Student: The target is a putative eukaryotic centrin: MSARKPAARTSARRQGRPRVELTEDQRLEIKEAFDIFDSDKSGSIDKHELRVAMRAMGFDVSKNEILEIMENKDPDNTGSINFQAFQEVVGDKMAQRDPIEEIRKAFALFDDDHTGKISIKNLRRVARELGEAMTDDELQAMIDEFDTDKDGYISEAEFIAIMDPTQSV

The starting design is a 78-residue minibinder: PPETEEERARREASLIALGPKVAGFGSPEFREIAARIERAKSIPDPDERLEELEIAKYQFLIKGAAALRKLRKFRGER

The predicted pose of the binder on its target:
Amino acid sequence: MSARKPAARTSARRQGRPRVELTEDQRLEIKEAFDIFDSDKSGSIDKHELRVAMRAMGFDVSKNEILEIMENKDPDNTGSINFQAFQEVVGDKMAQRDPIEEIRKAFALFDDDHTGKISIKNLRRVARELGEAMTDDELQAMIDEFDTDKDGYISEAEFIAIMDPTQSV
Amino acid sequence: PPETEEERARREASLIALGPKVAGFGSPEFREIAARIERAKSIPDPDERLEELEIAKYQFLIKGAAALRKLRKFRGER
């Protein structure tokens, strides 16, 4: 009596694949966003703040999705969620981002004169408007990391190639 | 404690003032943020108006900071 080989029984109930393996940069972004909204330093943000935070980060969340998140992450119905819960929810959404598209969006923020290149002038403007205290030497060093021919600019292709650690072509 | 009406008006005016600064950048993401601020001015419900203005502010701060951090962190990474 020989057993019949069992059929493969994997049925991927596939949905977006939220294995939350956050990079350090992603963790920093999440913490900075949470800290902006946790202005009273209570360690929690409410439902409204959660919705604003996620929409500001570019996630298309519905009011129903916010209610489901609150039901799952705030079982005691306090009306708020802590940083751990926020990181779990937002990290799940960040893992669904297209990493190349995020790099292109970052480049477009710097290329504000539509030249297809980033100059030290572009970096200075963005840093100033964000309140970052950066010297011209620091800004030039950032350019030099990408600019092998020393023309003083970073092309989009150079930016993508350097920023994409594994998703290069 | 609840925000006074005067504090709220001052905060709203500050958020609206962000619009021209953001519109001065040529990038599509910043232009979209500026457009959100302009649309928000026409929202009659003050709570909805303030929410849209707050979203615009945080879009600018979060996306800009993340972009700058990405550029900085790739410098010298091993």

How does it sit on the target?

Tutor: Every structure and binding outcome here is a prediction from a modelled interface, with nothing measured. The binder leans mainly on helix 3. Its Ile55, Tyr58 and Ile62 cover the target's Ile36, Phe37, Val52 and Met57, while its Leu68, Leu71 and Phe74 reach the target's Phe110, Leu130, Ile162 and Met163. Salt bridges flank these patches, and helices 1 and 2 touch the target through Phe25 and Glu29.

Student: What does R69W do?

Tutor: Arg69 in helix 3 lies against the target's Leu28 and forms salt bridges with its Asp25 and Glu32. The substitution is predicted to be severely damaging, leaving no reliable pose. This acidic patch probably favors a positive charge over a bulky neutral ring.

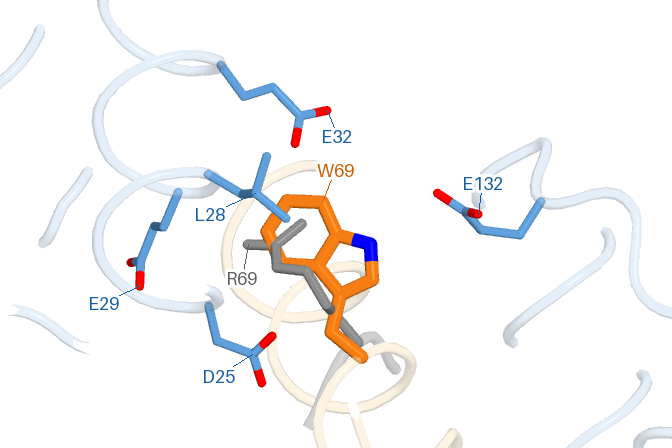
R69W near target Asp25, Leu28 and Glu32, with the old side chain gray, the new one orange and target residues blue. Only one of the repeated predictions is pictured each time, with dashes for its possible hydrogen bonds; some don't hold up in repeat predictions, and the text doesn't count them.

Student: And R31E?

Tutor: Arg31 in helix 2 just grazes the target's His114. Predicted affinity rises, making this the best design so far. Glu31 has no lasting contact in this model, though binder Leu71 now meets target Met134. The contacts offer no direct reason why reversing the charge helps.

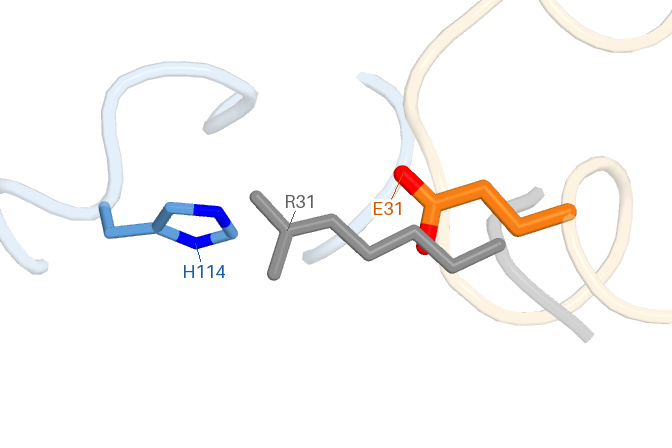
R31E beside target His114.

Student: With Glu31 kept, what about D47E and G76E?

Tutor: Neither Asp47 in helix 3 nor Gly76 in the loop after it holds the target. The variant comes out behind in the prediction and is dropped. Neither glutamate finds a partner, and binder Arg78 gains contact with target Glu145, so the loss is unexplained.

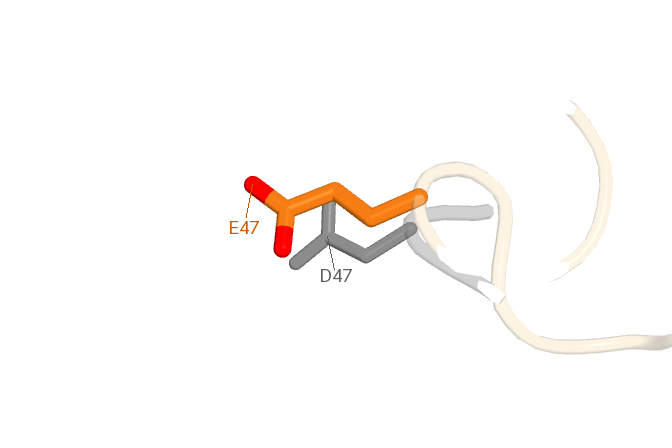
D47E, with no target residue near enough to be drawn.

Student: How does F74Y fare?

Tutor: In the best design so far, Phe74 of helix 3 nestles among the target's Leu123, Met142, Phe146, Phe159, Ile162 and Met163. Tyrosine is predicted to weaken binding. It keeps only Phe146 and Ile162, and binder Leu71 loses target Met134, despite added contacts around binder Ser27. The hydroxyl probably suits this oily pocket poorly, and Phe74 stays.

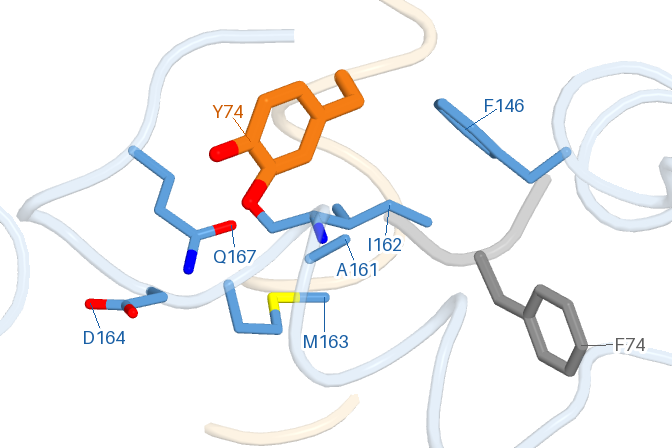
F74Y near target Phe146, Ile162 and Met163, with the old binder laid onto the new pose.

Student: What happens with G24N and E29W?

Tutor: Gly24 in helix 1 brushes target Arg125. Glu29 in helix 2 rests on target Lys105, near the similarly charged Glu102. Predicted affinity falls, so neither is kept. Asn24 has no stable contact, Trp29 reaches target Leu109, and binder Phe74 loses target Phe159. Either larger side chain could be shifting the fit.

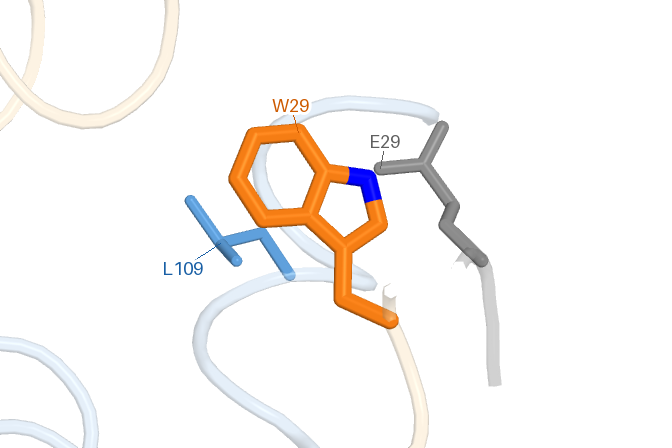
E29W beside target Leu109, with the old binder laid onto the new pose.

Student: And I55V with A66S?

Tutor: In helix 3, Ile55 leans on target Arg55, while Ala66 has no regular partner. The pair is predicted to be advantageous and joins Glu31 in the best design so far. Val55 touches the target's Val52 as well as Arg55, and Ser66 skims the target's Glu29, though binder Ile62 leaves target Ala33. Valine may fit more snugly, or serine may suit its acidic neighbor; their effects cannot be separated.

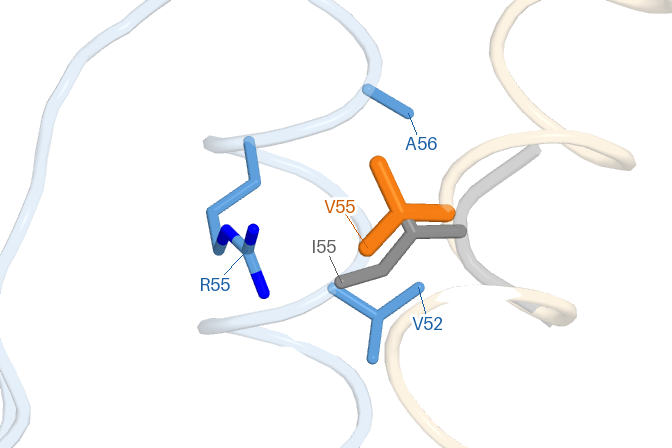
I55V among target Val52, Arg55 and Ala56.

Student: What about adding P28Q and E52Y?

Tutor: Pro28 in helix 2 has no firm contact here, while Glu52 in helix 3 forms a salt bridge with target Arg55. The variant is predicted to destabilize the complex greatly. Neither new residue engages the target. The lost bridge is a plausible cause, although removing proline could also loosen the start of helix 2.

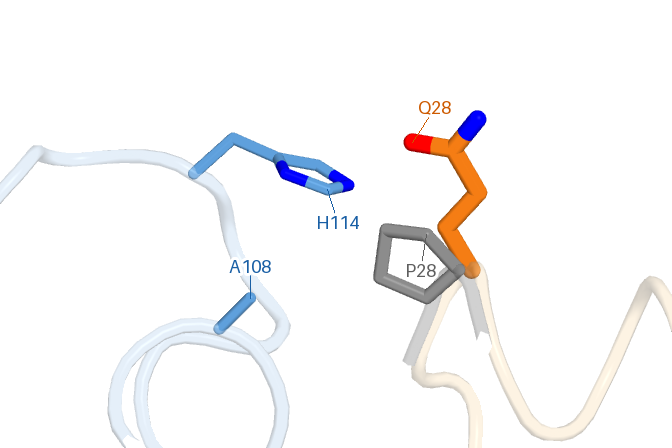
P28Q near target Ala108 and His114.

Student: How does L71H compare?

Tutor: Leu71 in helix 3 sits against the target's Phe110, Ala127 and Glu132. Histidine is predicted to be damaging. It retains only Phe110, and the binder's Leu68 and Phe74 lose target Glu132 and Phe146, respectively. A polar ring probably fills this largely nonpolar site less well than leucine.

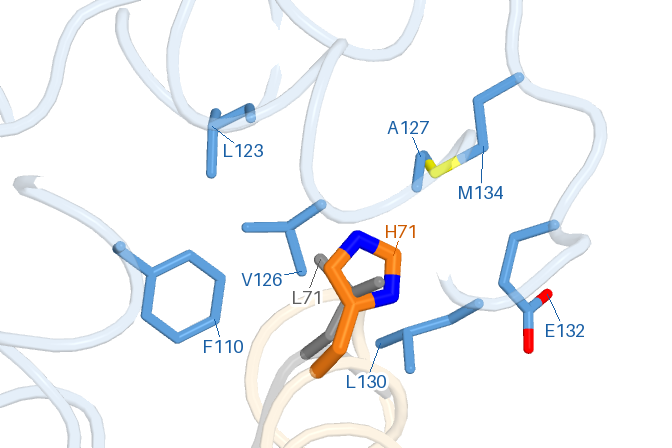
L71H among target Phe110, Ala127, Glu132 and Met134.

Student: What of F25R with E54I?

Tutor: Phe25 in helix 1 lies on target Glu129 and makes a backbone hydrogen bond with target Arg125. Glu54 in helix 3 hydrogen-bonds to target His48. Predicted affinity falls sharply, and the binder cannot be placed with confidence. Losing the aromatic packing, the bond to histidine or both could be responsible.

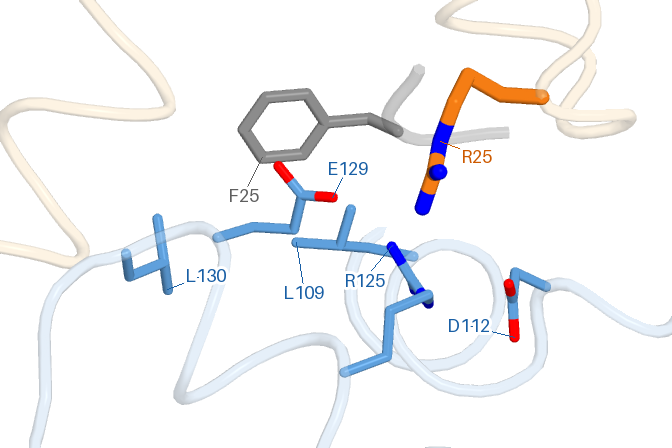
F25R near target Arg125, Glu129 and Leu130, with the variant laid onto the earlier design's pose.

Student: And E29F with I62R?

Tutor: Binder Glu29 touches target Lys105, and Ile62 in helix 3 touches target Ala56. This variant comes out far behind in the prediction, with no dependable pose. Forcing arginine's charge into a nonpolar patch is a likely cost, but the phenylalanine may contribute.

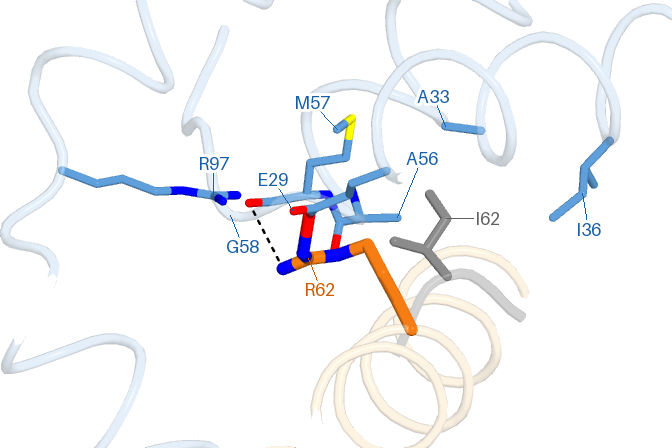
I62R near target Ala33, Ile36, Ala56 and Met57.

Student: What does E29H do on its own?

Tutor: It replaces that same glutamate against target Lys105, and is predicted to weaken binding. His29 touches both Lys105 and target Ala108, but probably lacks glutamate's attraction to the lysine. That reading fits the tryptophan and phenylalanine variants too, although they carried other substitutions. The binder keeps Glu29.

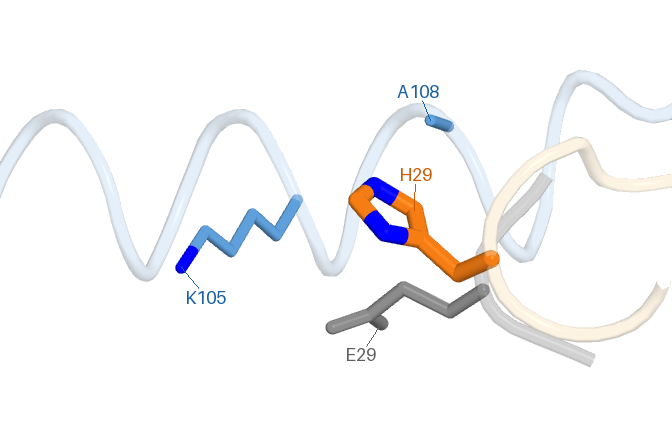
E29H beside target Lys105 and Ala108.

Student: How about R36K with F74M?

Tutor: Arg36 in helix 2 lies near another positive residue, target Arg55, and Phe74 occupies its hydrophobic pocket. The pair is predicted to be tolerated, with little change, and is not carried forward. Lys36 preserves the like-charge pairing. Met74 touches much the same pocket, trading target Phe146 for Phe159. Set beside tyrosine, this suggests that being nonpolar matters more here than having a ring.

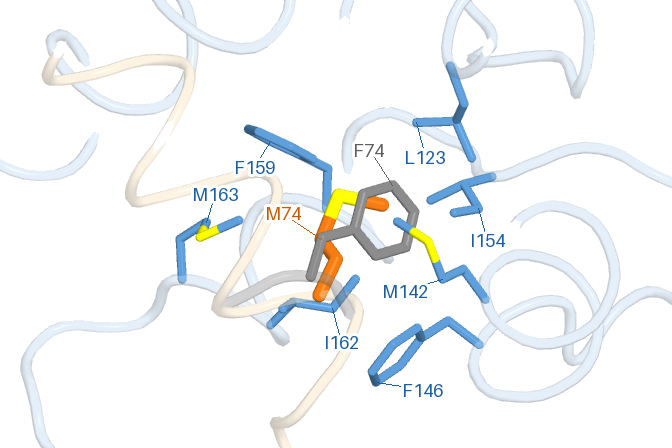
F74M among target Leu123, Met142, Phe146, Phe159, Ile162 and Met163.

Student: What does G64P do?

Tutor: Gly64 in helix 3 only skims target Leu130. Predicted affinity is about unchanged, so glycine stays. Pro64 settles against Leu130 and binder Lys21 gains a salt bridge with target Glu129, but the binder's Ile62 and Leu68 lose contacts. Proline tends to strain helices, so gains and costs may cancel.

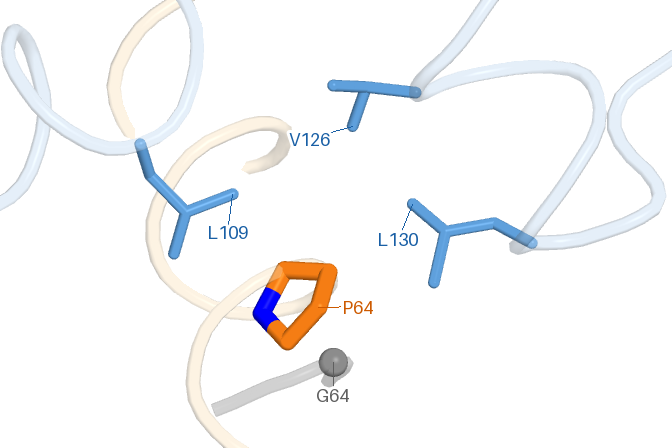
G64P near target Leu109, Val126 and Leu130.

Student: And G19L with K70I?

Tutor: Gly19 in helix 1 has no consistent contact. Lys70 in helix 3 forms a salt bridge with the target's Glu29 and touches its Ala106 and Met163. The variant is predicted to strengthen binding and becomes the best design so far. Ile70 rests on target Phe110, and binder Ser27 gains the target's Leu109, Phe110 and Asp112, although binder Arg69 loses its bridge to target Asp25. Isoleucine may suit these nonpolar surroundings, while Leu19, still without a partner, may steady its helix. Either could account for the gain.

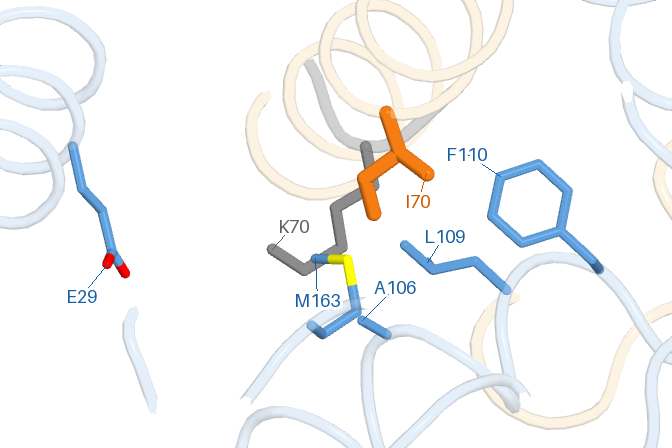
K70I among target Glu29, Ala106, Phe110 and Met163.

Student: From there, what about A65R with I70V?

Tutor: In helix 3, Ala65 grazes target Glu32 and Ile70 lies on target Phe110. The variant comes out level in the prediction and is not adopted. Arg65 reaches target Ile36, and Val70 touches the target's Phe110 and Phe159. A smaller nonpolar residue seems acceptable at 70, at least in this pairing.

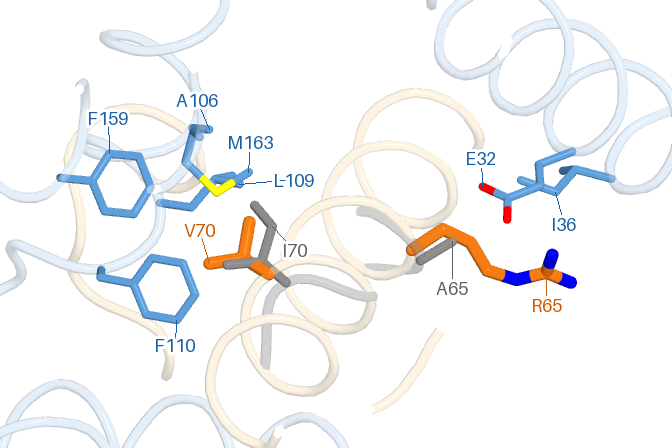
I70V and A65R near target Glu32, Ile36, Phe110 and Phe159.

Student: Which design is best overall?

Tutor: The one carrying G19L, R31E, I55V, A66S and K70I. It comes out far ahead of the start in the prediction, with a confidently modelled interface in which Glu31 hydrogen-bonds to target His114.

Its sequence is: PPETEEERARREASLIALLPKVAGFGSPEFEEIAARIERAKSIPDPDERLEELEVAKYQFLIKGASALRILRKFRGER

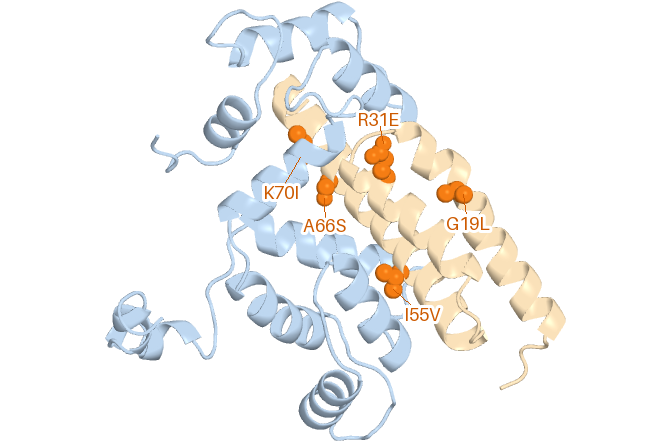
The final complex, with the target pale blue, the binder pale orange and side chains that differ from the start as orange spheres.

Student: So what does this target want from a binder?

Tutor: The predictions favor a long helix with a nonpolar face and charged edges. At one end, they favor leucine at binder position 71, phenylalanine or perhaps methionine at 74, and probably isoleucine or valine at 70, facing the region around target Phe110 and Met163. Further back, the binder's Val55, Tyr58 and Ile62 cover the target's Ile36, Val52 and Ala56.

Around the edges, they favor binder Arg69 by target Glu32, binder Glu29 by target Lys105, and glutamate over arginine at 31. Paired substitutions less directly support keeping the binder's Phe25, its Glu52 against target Arg55 and its Glu54 against target His48. The predictions disfavor polar rings at 71 and 74, probably a charge at 62, and trading complementary charges for aromatic bulk.